Fitting a helical minibinder to an NlpC/P60 domain

A surface that mixes exposed aromatic rings with small polar groups poses an awkward chemical problem. The rings offer broad faces to cover, but any polar group buried along with them gives up its water and needs another partner. This site, on an NlpC/P60 domain-containing protein from Lactobacillaceae, presented that mixture.

The target sequence was: MKLHTKILLTLVAFFTLSFAGFQDAQASKAADTDVSYSAVYKVAKQNLGKPYVYGATGPSAFDCSGFTSYVYKKAASVTLPRTAQAQYNAGQKVSYKNLQKGDLVFFGWSAASISHVGLYIGNGKMIDAQNRGVITETVKAPWWNYVGSAHVVNFDSDDATDD

The 84-residue minibinder started as: QELSEEDKKLLAKLVAEVKEEFKEEIKALKTEKDIRKLMKKMSDALHKKHIDANFPGADDNQYLMRVLQPIFYDIYRELKKLIQ

The predicted pose of the binder on its target:
Amino acid sequence: MKLHTKILLTLVAFFTLSFAGFQDAQASKAADTDVSYSAVYKVAKQNLGKPYVYGATGPSAFDCSGFTSYVYKKAASVTLPRTAQAQYNAGQKVSYKNLQKGDLVFFGWSAASISHVGLYIGNGKMIDAQNRGVITETVKAPWWNYVGSAHVVNFDSDDATDD
Amino acid sequence: QELSEEDKKLLAKLVAEVKEEFKEEIKALKTEKDIRKLMKKMSDALHKKHIDANFPGADDNQYLMRVLQPIFYDIYRELKKLIQ
Repeated sequence: MKLHTKILLTLVAFFTLSFAGFQDAQASKAADTDVSYSAVYKVAKQNLGKPYVYGATGPSAFDCSGFTSYVYKKAASVTLPRTAQAQYNAGQKVSYKNLQKGDLVFFGWSAASISHVGLYIGNGKMIDAQNRGVITETVKAPWWNYVGSAHVVNFDSDDATDD
Repeated sequence: QELSEEDKKLLAKLVAEVKEEFKEEIKALKTEKDIRKLMKKMSDALHKKHIDANFPGADDNQYLMRVLQPIFYDIYRELKKLIQ
């Protein structure tokens, strides 16, 4: 598949930081943190309404993976890969039914062709940076081709019951 | 951020071809659940058409998804009218 092959070659170039060490061999393991989900949600919510700009990583504007990276770096000192595809590849895969608040939800052509990511906030909703800016919207909307989800952070256990 | 005029024309052609490919399933729609299933099929078909057409640019694939999201939103609105 010619387009998928070109994407894979491009992804190697985009993921140089991701391939810099043994951390790539552990791409499916969530990061431990002592920060709460409430802290992550607070940072995400504070950025609602900011504009979408391709390539932007905050604080004034975001693209989809720039938003998720900014939120996790700001709230939890967790460094996510820059692109949505790399964030999907690095995270511990979870099914839609097992989603937890703070997980990432991914969209695109396929698992090998991810083009969009959002922050799951529970109740079938996400906060994401998309063409209308940073908004809250439904994950399983018909106009999104949901591909999969990834668990990227293990929060402190006392945060799991909030909201 | 904008596609060339040639790429815009090609994208419109591919979208039209997908709509034609699924016209009988479109006519048979009854529920919101059916719309979700059909839009998944249309997305997969459109993906194959991008591959077969050698649509330019791996970096443009993310851009196309942002461009395609409004198109799929419009398709949803069209399909929803058919079951109302």

All structures here were computed, and every effect on binding came from a calculation rather than an experiment.

At the outset, the binder's second and third helices lay against the target's Trp109, Trp143 and Trp144, with further contacts to its Tyr52 and Tyr54. Each step changed the running best and was compared with it.

The first step changed asparagine 61 to proline and glutamine 69 to histidine, and the modelled interaction got much stronger. Both sat in the third helix. Asn61 had hydrogen-bonded to the target's Trp109 and Ser113, whereas proline rested against its Ser115, and the binder's Ala58 backbone and Asp59 took over those bonds. His69 kept glutamine's contacts with the target's Trp143 and Trp144. Proline can suit the start of a helix, and histidine offers tryptophans a flat ring, but neither could be credited alone. Both were carried forward.

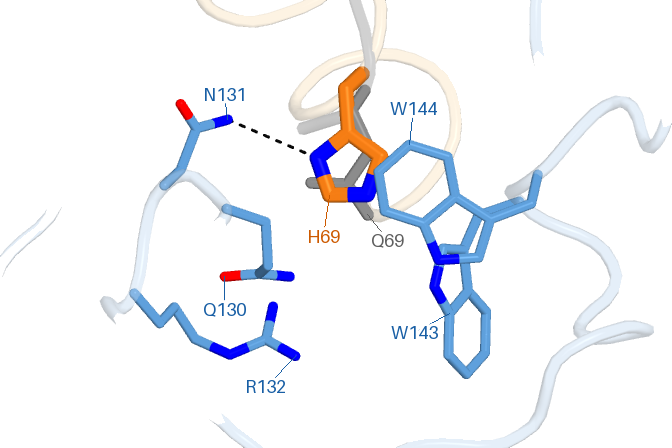
Glutamine 69 to histidine near the target's Gln130, Asn131, Trp143 and Trp144, with the old side chain gray, the new one orange and target residues blue. Dashes in these pictures mark polar contacts in a single prediction; a bond that most other predictions lack is treated as absent in the text.

Changing arginine 66 to alanine made the design more likely to bind, by the model. This third-helix arginine had by then only grazed the target's Tyr52 and Asn131, while alanine settled against Tyr52. The binder shifted: its Met39 reached the target's Trp143, and its Ser43 hydrogen-bonded to Trp109, although the Ala58 and Asp59 bonds and a His50 contact disappeared. Removing a long, underused side chain may have allowed a better seating. The alanine was kept.

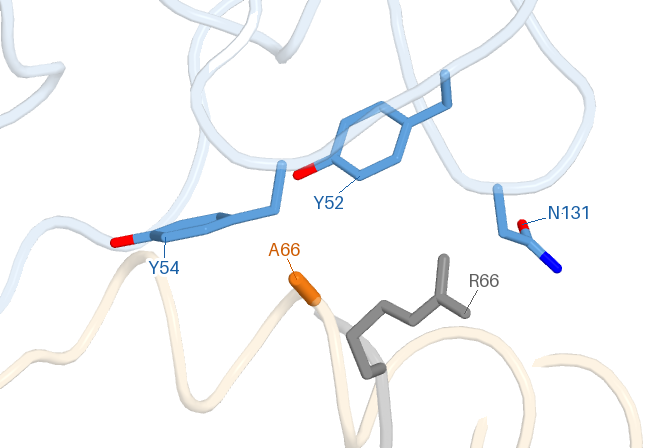
Arginine 66 to alanine, with the target's Tyr52, Tyr54 and Asn131.

With histidine 47 changed to glycine, in the second helix, the modelled interaction grew stronger. Histidine had leaned on the target's Trp109, which glycine hardly reached. Glycine usually costs a helix stability, so the gain perhaps came from relieving crowding beside the tryptophan. This became the running best.

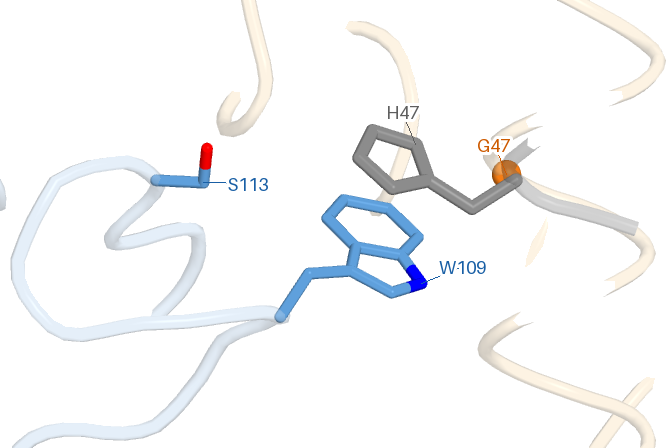
Histidine 47 to glycine beside the target's Trp109 and Ser113.

The next step, tyrosine 73 to arginine, left the modelled interaction about the same. From the third helix, tyrosine had contacted the target's Arg132 and Trp143 and hydrogen-bonded to Arg132. Arginine kept both contacts but replaced the bond with a nearby like charge. Its flat end, or a new contact between the binder's Gln62 and the target's Tyr54, may have compensated. Tyrosine stayed.

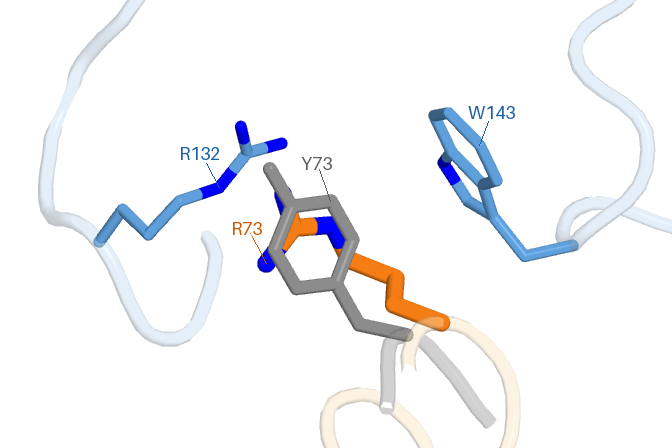
Tyrosine 73 to arginine, with the target's Arg132 and Trp143.

Serine 43 to glutamate made the design far less likely to bind, by the model. This second-helix serine had hydrogen-bonded to the target's Trp109 through both backbone and side chain. Glutamate lost those bonds and lay against the target's Trp143, while the binder's Pro61 also left Trp109. A new bond from the binder's Gln62 to the target's Asp63 did not rescue it. The spot seemed to suit a small hydroxyl better than a long, charged group, and serine remained.

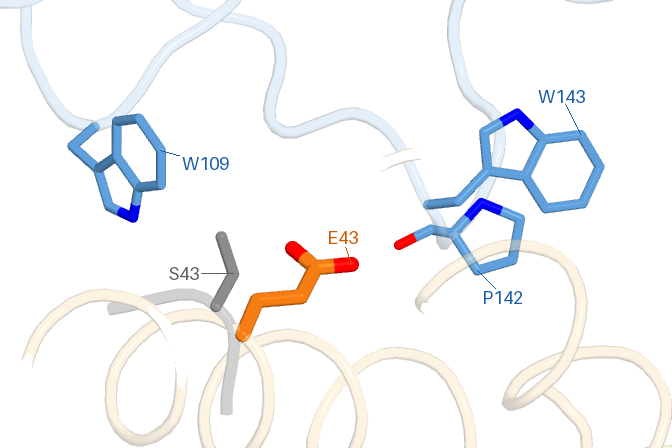
Serine 43 to glutamate among the target's Trp109, Pro142 and Trp143.

When aspartate 59 went to glutamate and histidine 69 to tyrosine, the modelled interaction became much weaker. Loop position 59 had no lasting target contact in either form. His69 had been hydrogen-bonding to the target's Gln130 and Asn131 while touching Trp143 and Trp144. Tyrosine retained only contact with Gln130 and Trp144, and the binder's Ser43 bonds vanished. The larger ring, lacking histidine's nitrogens, was the likelier cause, though it was not tested alone. Neither change was kept.

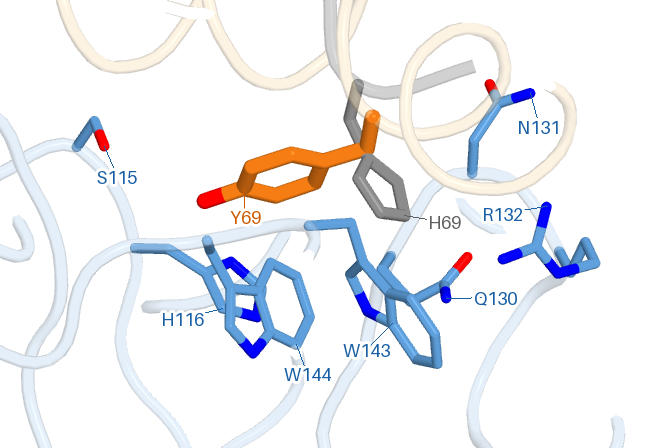
Histidine 69 to tyrosine, with the target's Gln130, Asn131, Trp143 and Trp144.

Glycine 47 to glutamate, together with leucine 64 to phenylalanine, also left the modelled interaction much weaker. Glutamate put a side chain back against the target's Trp109, while phenylalanine, in the third helix, traded leucine's Trp109 contact for the target's Ser115 and Trp144. The binder moved, gaining contacts through Gln62 and Met65 but losing its Ser43 bonds and Met39's contact with the target's Trp143. Added bulk at either position could have displaced it, and the pair was dropped.

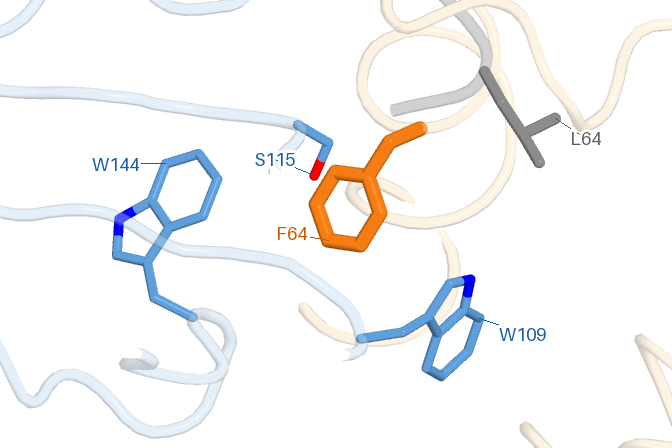
Leucine 64 to phenylalanine near the target's Trp109, Ser115 and Trp144.

Changing glutamate 32 to tyrosine and aspartate 59 to asparagine made the design less likely to bind, by the model. Glu32, in the second helix, had brushed the target's Pro142, and tyrosine found no lasting partner. Asn59 only skimmed the target's Ile7. Both changes removed negative charge, but these marginal contacts did not explain the decline. The running best stood.

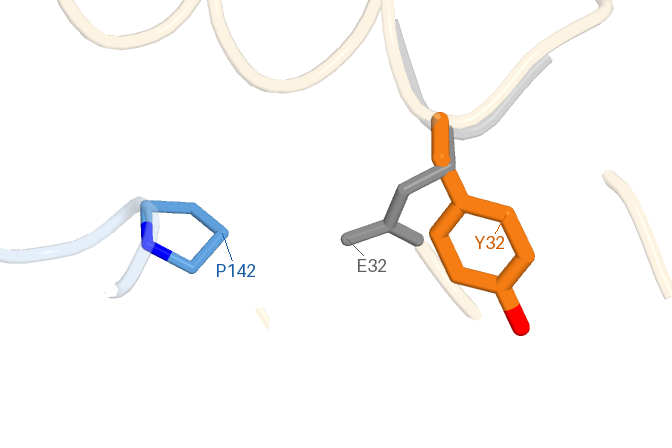
Glutamate 32 to tyrosine, with the target's Pro142.

The modelled interaction got much weaker when tyrosine 73 became tryptophan. The new ring still touched the target's Arg132 and Trp143 but made no hydrogen bond to Arg132. Since arginine had lost that bond without penalty, tryptophan's broad, rigid shape was the more plausible problem. The change was discarded.

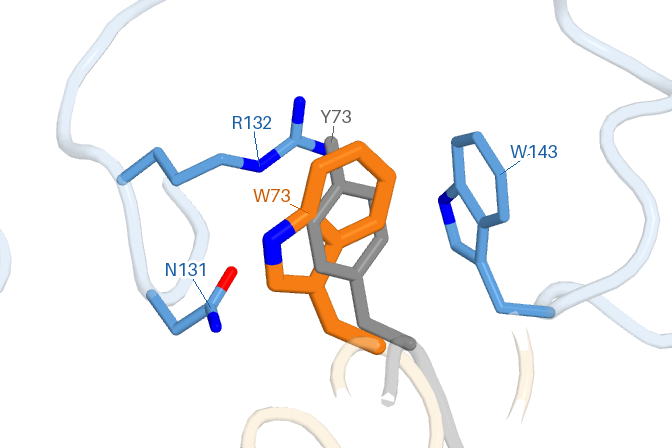
Tyrosine 73 to tryptophan near the target's Asn131, Arg132 and Trp143.

Methionine 65 to valine, paired with tyrosine 73 to lysine, made the design much less likely to bind, by the model. In the third helix, valine retained methionine's contacts with the target's Trp109, Ser115 and Trp144. Lysine touched the target's Trp143 and hydrogen-bonded to Gln130, but brought positive charge near Arg132, and the binder's His69 lost its bond to the target's Asn131. This step could not separate the two effects, and neither change survived.

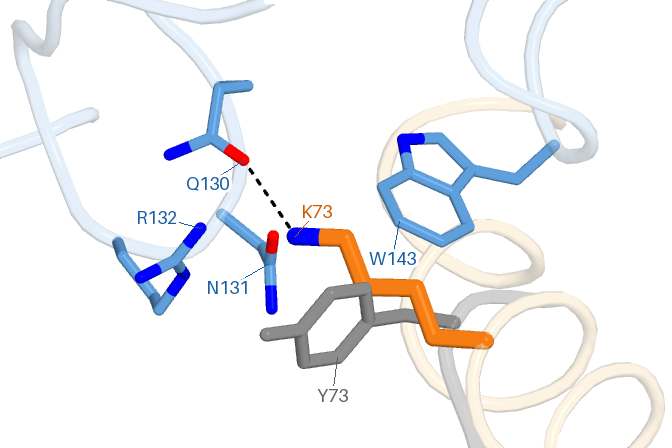
Tyrosine 73 to lysine, with the target's Gln130, Asn131, Arg132 and Trp143.

On its own, methionine 65 to valine made the modelled interaction much weaker, so lysine was not needed to explain the previous loss. Valine again reached the same target residues, but the binder's Pro61 slipped off the target's Trp109. Short, branched and less comfortable in a helix, valine probably filled the space less well than flexible methionine, which stayed.

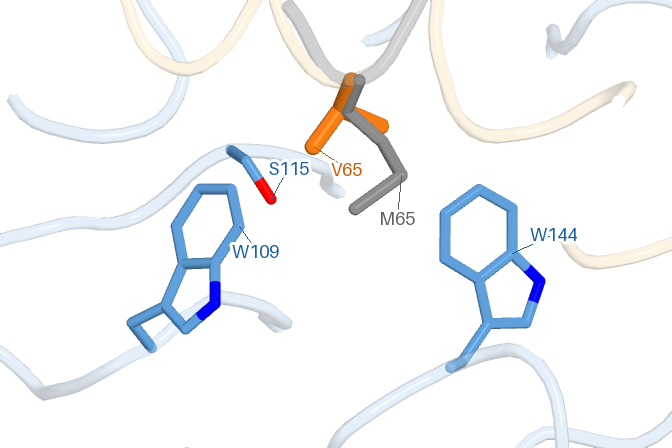
Methionine 65 to valine among the target's Trp109, Ser115 and Trp144.

After glutamine 1 went to serine and proline 61 to threonine, the design was far less likely to bind, by the model. The terminal glutamine had rested on the target's Tyr54, which serine scarcely reached. Threonine exchanged proline's contacts with the target's Trp109, Ser113 and Ser115 for a hydrogen bond to the Ile114 backbone, and the binder's Met65 lost touch with the target's Trp144. Looser packing around either change may have outweighed the new bond. Both were set aside.

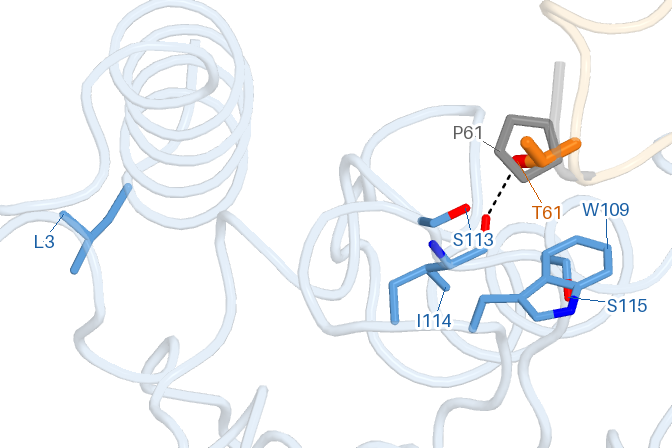
Proline 61 to threonine, with the target's Trp109, Ser113, Ile114 and Ser115.

Glutamine 62 to methionine with tyrosine 73 to phenylalanine produced a much weaker modelled interaction. Gln62, in the third helix, had touched the target's Cys64 and hydrogen-bonded to Ser65 and the Ala84 backbone. Methionine lay against the target's Cys64, Thr83, Ala84 and Ser115 without those bonds. Phenylalanine kept tyrosine's packing but lost its hydrogen bond, and the binder's Pro61 left the target's Trp109. Covering polar groups with methionine was a plausible cost, though not an isolated one. The running best was unchanged.

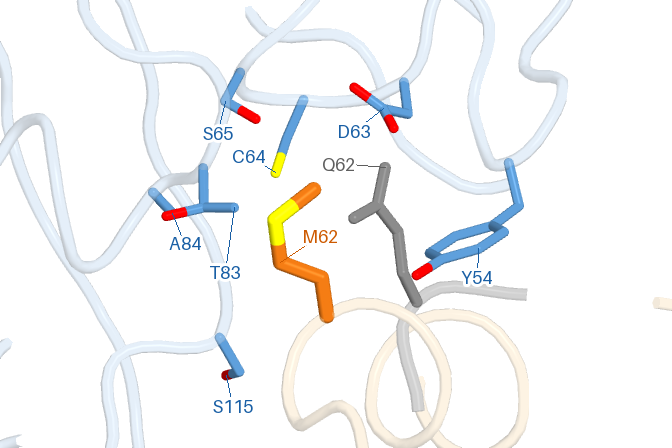
Glutamine 62 to methionine near the target's Cys64, Ser65, Thr83, Ala84 and Ser115.

Changing valine 18 to alanine and phenylalanine 72 to leucine made the modelled interaction stronger. Position 18, in the first helix, had no persistent target contact, and third-helix position 72 only grazed the target's Trp143 before and after. The binder's Tyr73 even lost its bond to the target's Arg132. The contacts did not explain the gain, though smaller, helix-friendly residues may have helped the binder's own packing. Both were carried forward.

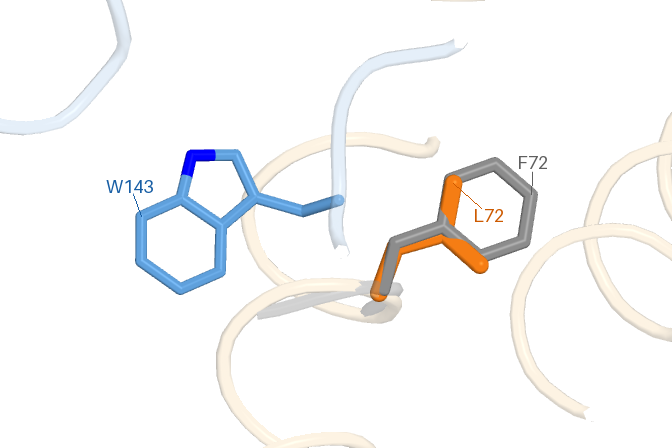
Phenylalanine 72 to leucine beside the target's Trp143.

Leucine 64 to tyrosine and methionine 65 to threonine left the design much less likely to bind, by the model. Tyrosine kept contact with the target's Trp109, added Trp144 and hydrogen-bonded to the Asn145 backbone. Threonine lost methionine's tryptophan contacts and only brushed the target's Tyr52, Ser115 and His116. The binder shifted, gaining contacts through Lys40, Gln62 and Leu72, while its Ser43 and Pro61 let go of the target's Trp109. The new contacts apparently could not replace the old fit, and the pair was rejected.

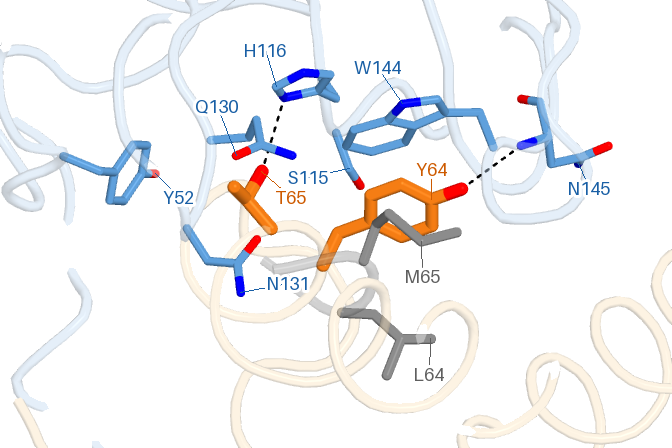
Leucine 64 to tyrosine and methionine 65 to threonine near the target's Tyr52, Ser115, Trp144 and Asn145, with the old binder overlaid on the new pose.

With methionine 65 changed to tryptophan, the modelled interaction was much weaker. The ring kept the target's Ser115 and Trp144 and reached His116 and Trp143, but lost Trp109. The binder's His69 also traded packing against the target's Asn131 for Gln130. Since both smaller and larger replacements had fared poorly, methionine's slender, adaptable shape seemed to matter. It was retained.

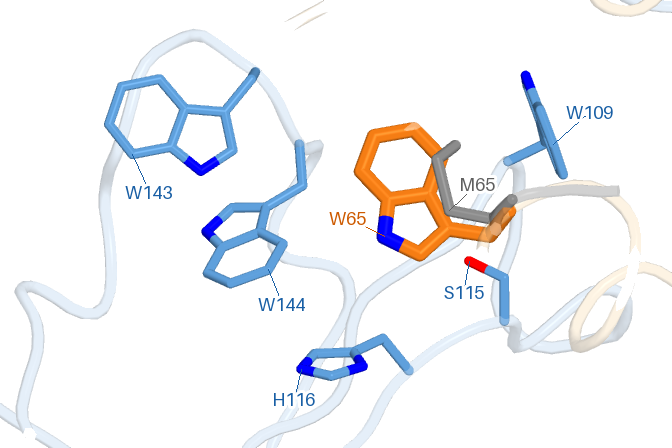
Methionine 65 to tryptophan among the target's Trp109, Ser115, His116, Trp143 and Trp144, with the old binder overlaid on the new pose.

The overall best carried Ala18, Gly47, Pro61, Ala66, His69 and Leu72. By the model, it was far more likely to bind than the starting design, and its interface was predicted with confidence.

Its sequence was: QELSEEDKKLLAKLVAEAKEEFKEEIKALKTEKDIRKLMKKMSDALGKKHIDANFPGADDPQYLMAVLHPILYDIYRELKKLIQ

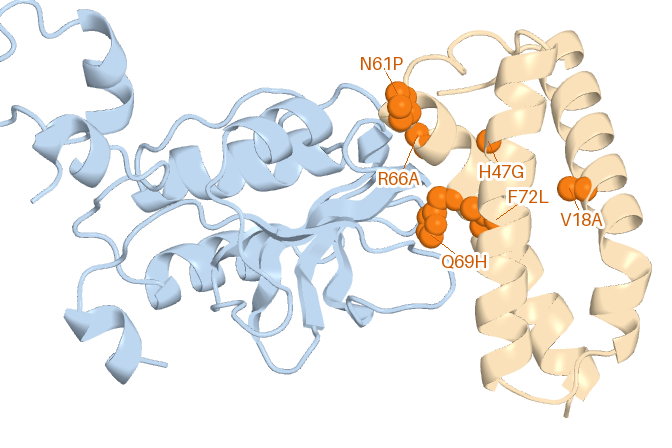
The final complex, with the target pale blue, the binder pale orange and side chains that differ from the start as orange spheres.

The predictions favored a close fit around the target's Trp109, with a small hydrogen-bonding serine at binder position 43, proline at 61, leucines at 64 and 68, and a flexible methionine at 65 reaching across to the target's Trp144. Glycine at 47 and alanine at 66 did better than the larger starting residues. The binder's Met39, Tyr73 and Tyr76 covered the target's Trp143, with arginine tolerated at 73.

Polar target groups were met by the binder's Gln62, bonding to Ser65 and the Ala84 backbone, and its His69, bonding to Gln130 and Asn131. The evidence for positions 61, 62, 64 and 69 came only from paired changes, and Met39, Leu68 and Tyr76 were never varied. The clearest things to avoid, by the model, were glutamate at 43, valine or tryptophan at 65, and tryptophan at 73. More broadly, the predictions favored preserving the fit around the target's Trp109 over collecting new contacts elsewhere.